# Computed mutations in a helical minibinder against a peroxide operon regulator

## Target and starting design

The target was the peroxide operon regulator of an unclassified Halodesulfovibrio; the sequence used may be one domain of it. Regulators of this family are known as metal-dependent repressors of oxidative-stress genes.

Target sequence: MSEPLGIFQDYLKRKGLKVTTQREFILHVFIRLTTPVTVDELYQEVVKLDPTISISTLYRTIKLIAGCGLASSEQTDEGAIHYKPVVEVRFVMVCECCGTETPFVNPYLDCIHNEASRQKGFELRRCHTVIYGICNNCRKREVAIPITSLTITA

The binder was a small helical protein of 75 residues.

Starting binder sequence: GPLTPAEQAQQAASELAGPNGPEDADQTAVALEVLERLMRDNPQLRDDPNLALKAEIYIMIARENLVRWAREAAQ

Folding the sequences together gives this model.
């Protein structure tokens, strides 16, 4: 099983969403692309292969793929949003409050993984590290907790 | 008349598109075996790049799902 499918399946389960074959199919079509695409361009590729997949399913799925860190997006000079596959997601932060997943790159963590693997006698082939926490947006909402709830007499 | 190998492959691939859970494992395994055999026994089907890619993707998904469902059933 490829690591992207496992990442996607885990993400869907965390969101309480069903792992469906159509969502998996869209993922596999998407990760084979070599250039950035709009949703409409991705839909044209998908419908060539399987016309039973609706554009609404595709819109929802590409957002889920981006949400788990398997797609990056950027706006073109013309204002359209393009998606590009991120096929090597090694590190992701997950907000336990809102479920937002933020992929990141950290060469020090890469070094630590390599060192730990060597110390245990493993040849590191691939890894996927998930860090759970609370994102800034949710932390800003949580800061509104009344000070009186923090005033505890012994 | 009878279905061509390409039509049979499309039908098998469509049968792989439907199942979503471990209760569908037998159906998935049968459709997977049929599609794999069709693609192996009919190499000319790869001259249609859309059919070839669709089949490759659904075969990959079915293999992964069968492994995942078997693992979940053992828990």
């Amino acid at each position: 099983m490829s690591e992207p499918l496992g990442i996607f399946q885990d993400y869907l389960k965390r969101k309480g969403l069903k792992v469906t074959t159509q969502r998996e199919f869209i993922l596999h079509v998407f990760i084979r692309l070599t250039t950035p695409v709009t949703v409409d361009e991705l839909y044209q590729e998908v419908v060539k292969l399987d016309p039973t997949i609706s554009i609404s399913t595709l819109y929802r799925t590409i957002k889920l793929i981006a949400g788990c860190g398997l797609a990056s997006s950027e706006q073109t000079d013309e204002g359209a949003i393009h998606y590009k596959p991120v096929v090597e997601v090694r590190f992701v932060m997950v907000c336990e409050c809102c479920g937002t997943e933020t992929p990141f790159v950290n060469p020090y963590l890469d070094c630590i993984h390599n060192e730990a693997s060597r110390q245990k006698g493993f040849e590191l082939r691939r890894c996927h590290t998930v860090i759970y926490g609370i994102c800034n947006n949710c932390r800003k909402r949580e800061v509104a907790i009344p000070i009186t709830s923090l005033t505890i007499t012994a | 008349g009878p279905l061509t190998p390409a039509e049979q492959a499309q039908q098998a691939a469509s049968e792989l598109a439907g199942p979503n859970g471990p209760e569908d494992a037998d159906q998935t395994a049968v459709a997977l075996e049929v599609l794999e055999r069709l693609m192996r026994d009919n190499p000319q089907l790869r001259d249609d790049p859309n059919l070839a890619l669709k089949a490759e993707i659904y075969i990959m998904i079915a293999r992964e799902n069968l492994v995942r469902w078997a693992r979940e059933a053992a828990q």

No binding was measured for anything described here: the structures and the outcomes alike are predictions.

The site lay mostly on target helices. It combined greasy residues (Leu5, Phe25, Val29, Leu49) with charged ones (Asp10, Lys13, Glu24, Arg32, Lys48, Asp50) and polar ones such as Gln9, Thr21 and His28. The binder's helix 4 supplied most of the starting interface. Its Leu53, Ile57 and Ile61 covered the greasy patch around target Phe25 and Leu49, while its Glu56 and Glu72 formed salt bridges with target Arg32 and Lys13. Near the end of helix 1, binder Asn20 hydrogen-bonded to target Thr21.

## 1. Variant L16N, A17S, N20Q, R68F

This variant combined three mutations in or just after helix 1 with one on helix 4. It was inferior by the score, and the starting design remained the running best. Asn20 had rested on target Thr20 and hydrogen-bonded to Thr21; Gln20 made only slight contact with target Lys18 and Val19. Phe68 still lay against target Gln9, as Arg68 had. The binder also shifted on the target, losing the salt bridge from its Glu56 to Arg32 while its Arg71 gained one with Asp10. The lost hydrogen bonds at position 20 may have contributed, but the four mutations cannot be separated.

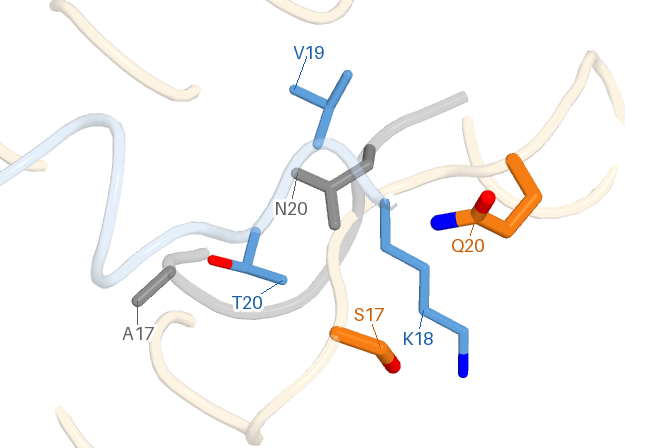
N20Q and A17S in close-up, with the old binder laid onto the new pose: old side chains gray, new ones orange, and target residues Lys18, Val19 and Thr20 blue. Throughout, dashed lines are the polar contacts of just the one model drawn; the text follows the consensus of the predictions, so the two can differ.

## 2. Variant L16A, N20T, I57V, N65D

Two mutations near the end of helix 1 were joined here by two on helix 4. The combination is expected to hurt badly, so the starting design was kept. Before the change, binder Ile57 sat against target Phe25, His28 and Val29, and binder Asn65 hydrogen-bonded to target Glu24. The variant had no dependable predicted placement, so its new contacts cannot be read. One possible factor is charge, since Asp65 would bring a negative group towards the negative Glu24.

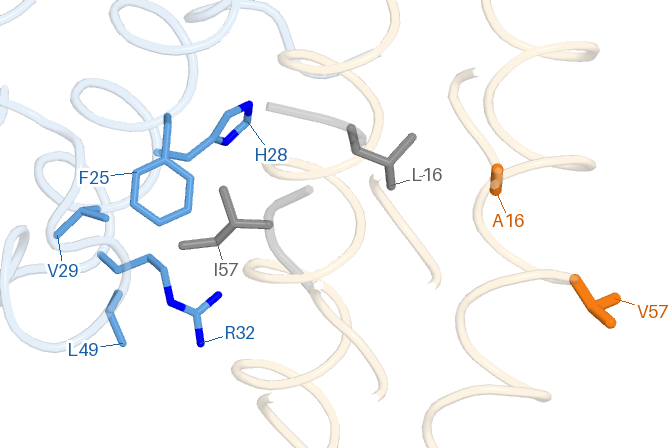
I57V and L16A in close-up, with the variant laid onto the earlier design's pose near target residues Phe25, His28, Val29, Arg32 and Leu49.

## 3. Variant K54R, I61Y, E64K, R68P

All four mutations fell on helix 4. By the score the variant was far inferior to the running best, which did not change. The original Lys54 contacted target Phe25, Leu49 and Asp50, Ile61 covered Glu24, Phe25 and His28, and Glu64 touched Leu5. Arg68 lay against Gln9, although close to the like-charged Lys13. None of the replacements could be placed reliably. Pro68 is a plausible contributor, because proline fits poorly within a helix, but the other three mutations remain possible causes.

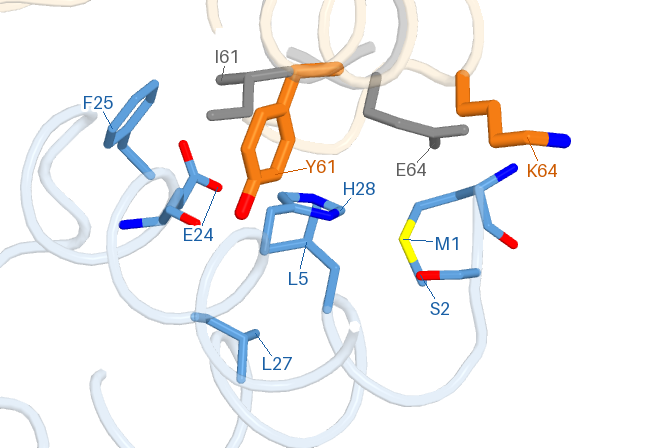
I61Y and E64K in close-up, with the variant laid onto the earlier design's pose near target residues Met1, Ser2, Leu5, Glu24, Phe25, Leu27 and His28.

## 4. Variant N20W

This single mutation replaced the small polar residue in the loop after helix 1 with a large aromatic one. It is expected to hurt severely, and the starting design stayed in place. Asn20 had lain against target Thr20 and hydrogen-bonded to both the side chain and the backbone of Thr21. Trp20 held no lasting contact with the target. Its rigid bulk probably suited this spot poorly, and here no other mutation shared the blame.

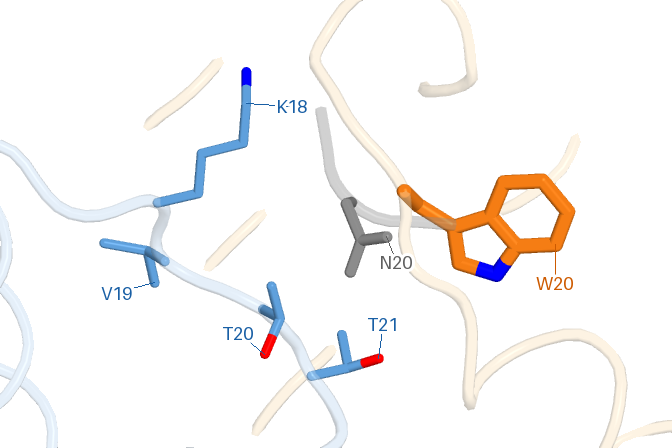
N20W in close-up, with target residues Lys18, Val19, Thr20 and Thr21.

## 5. Variant A17L

Here a small helix 1 residue was exchanged for a larger greasy one. The result was far inferior by the score, leaving the running best as it was. Ala17 had made only slight contact with target Thr21 and Asp50, so little direct binding surface was at stake. With Leu17, however, the prediction gave no trustworthy placement. The likeliest reading is that the added bulk did not fit close to the target.

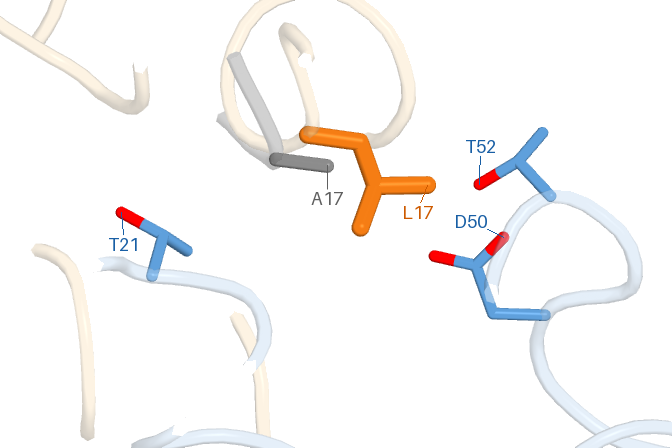
A17L in close-up, with the variant laid onto the earlier design's pose near target residues Thr21, Asp50 and Thr52.

## 6. Variant Y58W, E64D, N65G, R68Y

Four helix 4 positions changed together. The variant was predicted to be much worse than the running best, which was retained. Tyr58 had rested on target Thr21 and Phe25 while hydrogen-bonding to Asp50; Glu64 had touched Leu5, and Arg68 had lain against Gln9. No reliable arrangement emerged for the replacements. Gly65 may have contributed, as it has no side chain to replace the hydrogen bond from Asn65 to target Glu24. The effect cannot be assigned to any one mutation.

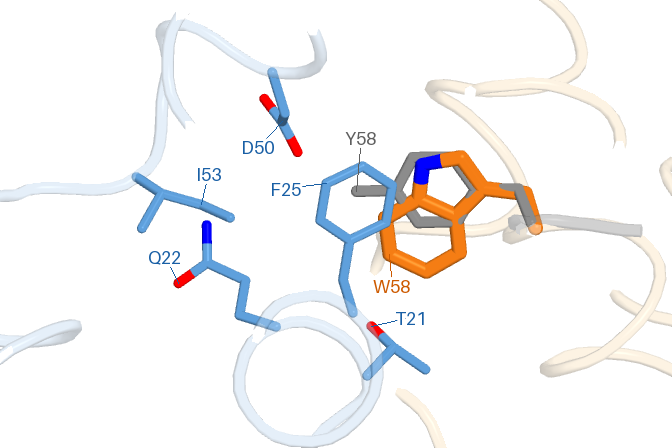
Y58W in close-up, with target residues Thr21, Gln22, Phe25, Asp50 and Ile53.

## 7. Variant A9V, G21D, M60E, E64F

This variant made one change in helix 1, one in the following loop and two on helix 4. It was superior by the score and became the new running best, carrying all four mutations forward.

Met60 had only lain against target His28. Glu60 kept that contact, added a hydrogen bond to His28 and formed a salt bridge with Arg32. Phe64 reached Ser2, Leu5, Gly6 and Gln9, where Glu64 had met Leu5 alone. Neither position 9 nor position 21 touched the target steadily before or after. Asn20 exchanged its hydrogen bonds to Thr21 for one to Glu24. A plausible reason for the gain is that a negative charge suited Arg32 and an aromatic ring suited the area around Leu5, though the separate contributions are unknown.

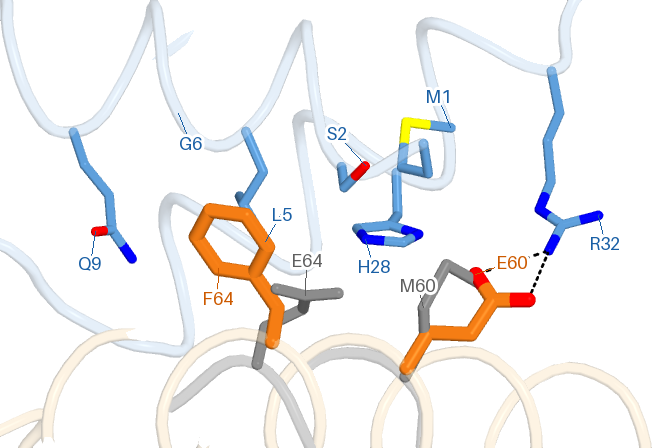
E64F and M60E in close-up, with target residues Met1, Ser2, Leu5, Gly6, Gln9, His28 and Arg32.

## 8. Variant N20M, L53K, I61L, F64E

One loop mutation was combined with three on helix 4, including a return to glutamate at position 64. This set is expected to hurt greatly, and the running best from the previous variant held.

Glu64 touched only target Leu5, giving up Ser2, Gly6 and Gln9. Lys53 kept Leu49 but not Arg32, and Leu61 no longer met Thr21 or His28, although it gained Leu5. Met20 lay against Thr21 in place of Asn20's contacts with Val19, Thr20 and Glu24. Elsewhere, the salt bridge from binder Arg68 to target Asp10 disappeared. The smaller contact area of Glu64 probably mattered, but its share cannot be isolated.

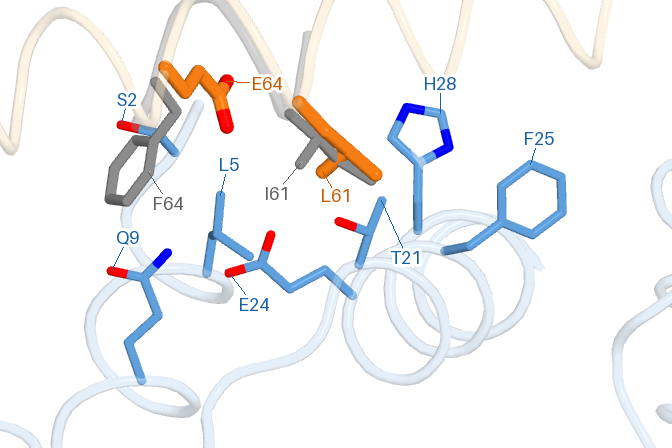
I61L and F64E in close-up, with target residues Ser2, Leu5, Gln9, Thr21, Glu24, Phe25 and His28.

## 9. Variant V30A

A single residue in helix 2 was trimmed from valine to alanine. By the score this variant was superior, and V30A joined the running best. Neither Val30 nor Ala30 had a steady contact with the target, so the interface offers no explanation for the gain. An effect within the binder itself is possible, but nothing in the contacts shows one.

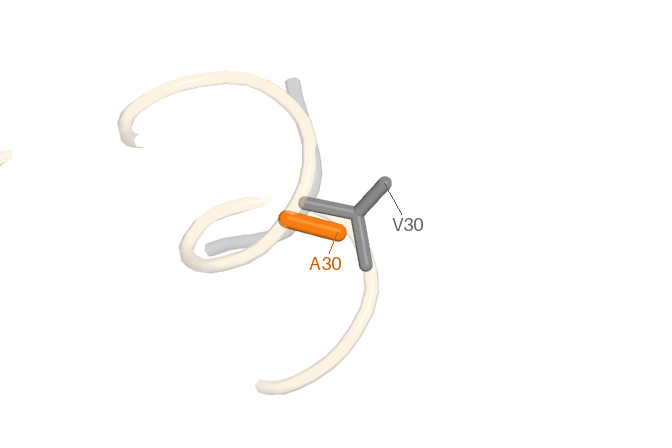
V30A in close-up, with no target residue near enough to be drawn.

## 10. Variant N65E

This mutation replaced a neutral helix 4 side chain with a negative one. It was inferior by the score, and Asn65 was kept in the running best. Asn65 had hydrogen-bonded to both Gln9 and Glu24 of the target. Glu65 lost both bonds and sat close to Glu24, which carries the same charge. Repulsion between the two is a reasonable explanation, and no other mutation was present to confuse it.

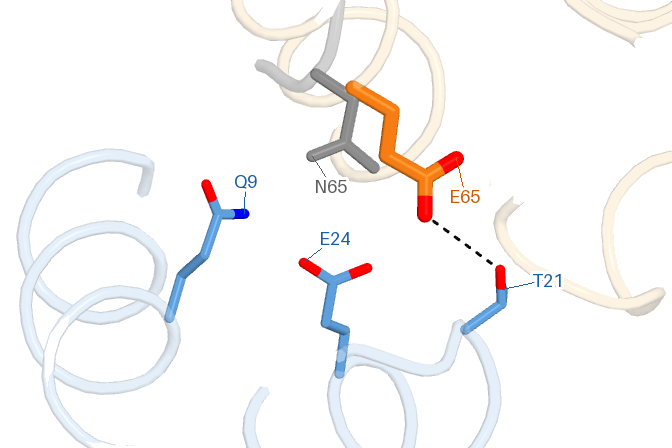
N65E in close-up, with target residues Gln9, Thr21 and Glu24.

## 11. Variant E60Q, F64Y, N65D, R71T

Four helix 4 residues changed at once, most of them only modestly in size. The variant is expected to hurt, and the running best was unchanged.

Gln60 preserved the hydrogen bond and the contact with target His28. Tyr64 still covered Ser2, Leu5 and Gln9 and gained a hydrogen bond to the backbone of Gly6. Asp65 kept its bond to Gln9, but its negative charge lay near Glu24 where Asn65 had hydrogen-bonded. Position 71 had no steady contact in either form. The like charges at Asp65 and Glu24 may explain part of the loss; the rest cannot be divided among the mutations.

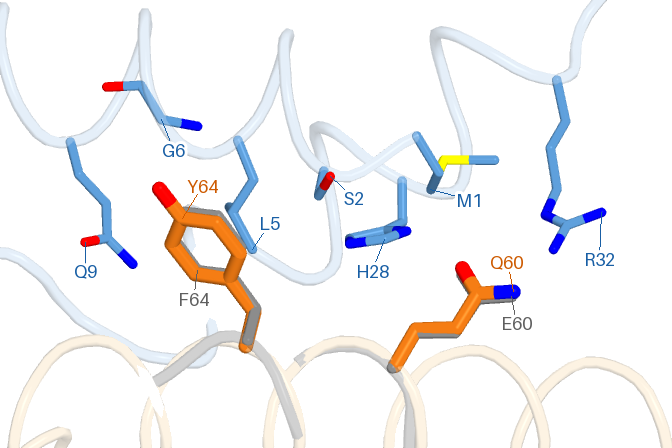
F64Y and E60Q in close-up, with target residues Met1, Ser2, Leu5, Gly6, Gln9, His28 and Arg32.

## 12. Variant S14D, P19L, N20M, Q27K

These mutations were spread over helix 1, the loop after it and helix 2. Together they were superior by the score, and all four entered the running best.

Met20 replaced Asn20's hydrogen bonds to Glu24 and the backbone of Val19 with contact against target Thr21. Leu19 lost the slight touch that Pro19 had made on Thr21, and position 27 stayed clear of the target. Asp14 came near the like-charged Asp50, which would not be expected to help. On helix 4, binder Arg68 gained a hydrogen bond to the backbone of Gly6, while Lys54 lost one to the backbone of Leu49. The contacts do not clearly account for the improvement or show which mutation produced it.

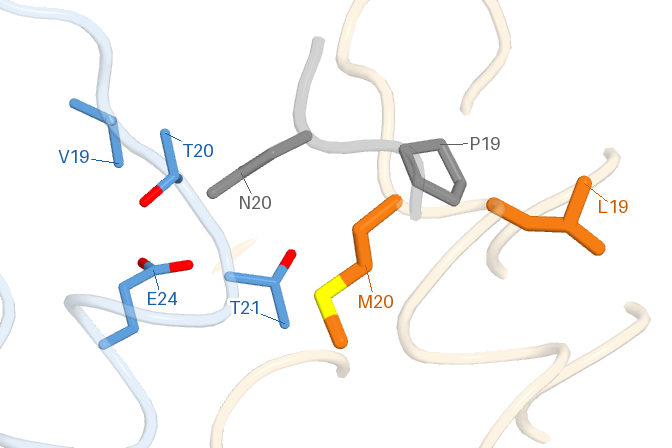
N20M and P19L in close-up, with target residues Val19, Thr20, Thr21 and Glu24.

## 13. Variant N50Y, I57L, F64L, R68Q

Four interface positions on helix 4 were altered together. The score placed this variant far below the running best, which stood. Asn50 had lain against target Leu49, Ile57 against Phe25 and His28, and Phe64 against Ser2, Leu5 and Gly6. Arg68 had hydrogen-bonded to Gln9 and the Gly6 backbone and paired with Asp10. The replacements had no dependable placement. Neutral Gln68 could not have restored the salt bridge with Asp10, which may be one reason among several.

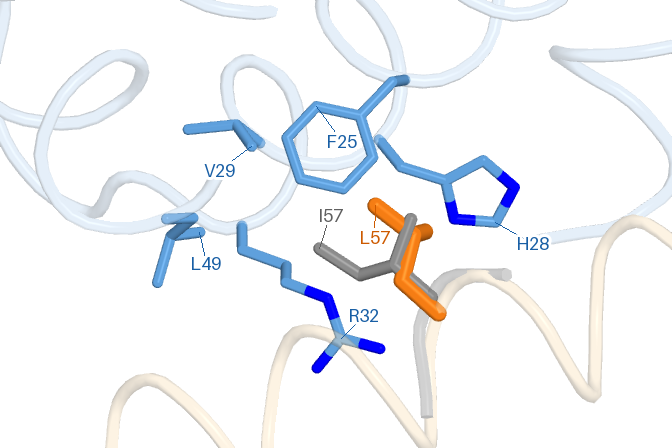
I57L in close-up, with the variant laid onto the earlier design's pose near target residues Phe25, His28, Val29, Arg32 and Leu49.

## 14. Variant N50I, I57K, R68E, E72Q

The same helix was changed at four positions, three of them involving charge. This variant is expected to hurt strongly, so the running best persisted. Ile57 had covered target Phe25 and His28, Arg68 had paired with Asp10, and Glu72 had paired with Lys13. Once again, no credible arrangement of the new side chains was predicted. Glu68 would have placed a negative charge where a positive one had met Asp10, a likely but unproven contributor.

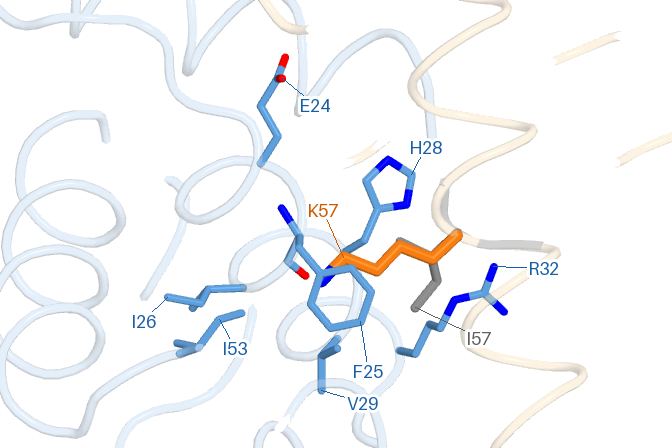
I57K in close-up, with the variant laid onto the earlier design's pose near target residues Glu24, Phe25, Ile26, His28, Val29, Arg32 and Ile53.

## 15. Variant I57P

Only the central isoleucine of helix 4 changed here. The variant was far inferior by the score, and Ile57 remained. This side chain had rested on target Phe25 and His28; with Pro57, the binder had no reliable predicted position. Proline tends to disrupt a helix, so damage to helix 4 is the probable cause.

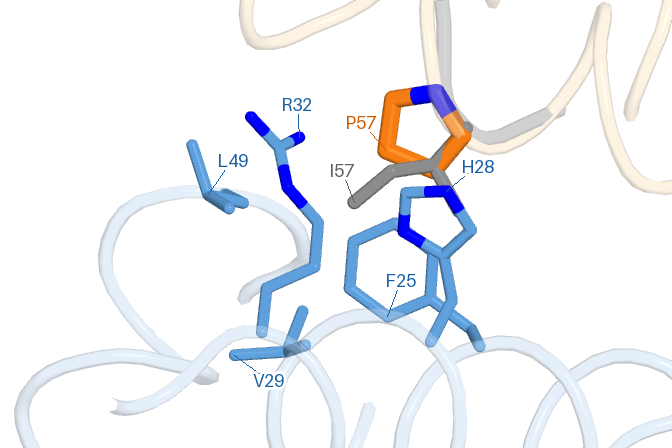
I57P in close-up, with target residues Phe25, His28, Val29, Arg32 and Leu49.

## 16. Variant F64L

This mutation exchanged the aromatic ring at position 64 for a smaller greasy side chain. It is expected to hurt substantially, and the running best kept Phe64. Leu64 still lay against target Ser2 and Leu5 but no longer reached Gly6. Nearby, binder Glu60 lost its hydrogen bond to His28, and Arg68 lost its bond to the backbone of Gly6. The smaller size of leucine probably explains the reduced contact at this position.

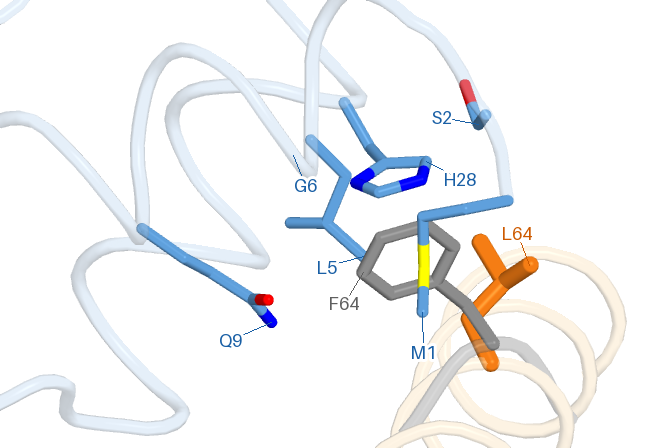
F64L in close-up, with target residues Met1, Ser2, Leu5, Gly6, Gln9 and His28.

## Overall best design

The overall best was the variant from section 12, which also carried the mutations accepted in sections 7 and 9. It was far superior to the starting design by the score, with a confidently predicted interface.

Final binder sequence: GPLTPAEQVQQAADELAGLMDPEDADKTAAALEVLERLMRDNPQLRDDPNLALKAEIYIEIARFNLVRWAREAAQ

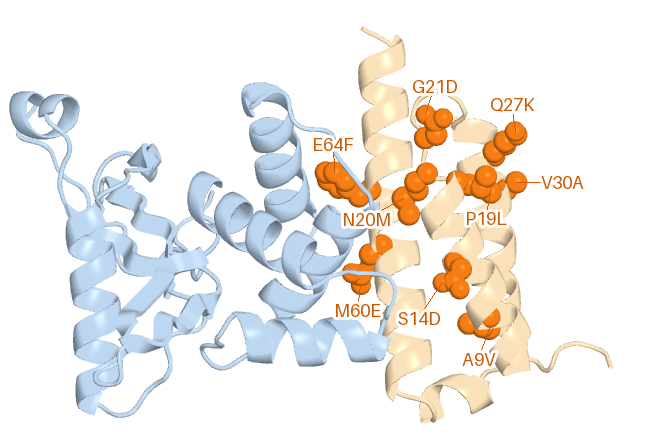
The whole final complex, with the target pale blue, the binder pale orange, and the side chains that differ from the start shown as orange spheres.

## What this target wants from a binder

The predictions favor a binder whose helix 4 carries the interface. Position 64 favored phenylalanine against target Ser2, Leu5 and Gly6: leucine alone was much worse, while tyrosine and glutamate appeared only in losing combinations once phenylalanine was in place. Position 57 favored isoleucine over Phe25 and His28. Proline failed there alone; valine, leucine and lysine failed only alongside other changes.

Charge needed matching. Glu60 suited His28 and Arg32, Arg68 suited Asp10, and Glu72 suited Lys13, though none of these was tested alone. Position 65 favored neutral asparagine near Glu24, since glutamate alone hurt and aspartate fared poorly in mixed variants. Leu53, Lys54, Tyr58 and Ile61 also kept their original identities, but their replacements were tried only in groups.

Near target Thr21, position 17 favored a small alanine over leucine. Position 20 tolerated asparagine or methionine, but not tryptophan. The clearest things to avoid are proline within helix 4, excess bulk at positions 17 and 20, and negative charge facing Glu24. The benefit of Ala30 remains unexplained by contacts, a reminder that residues away from the target can also matter to the prediction.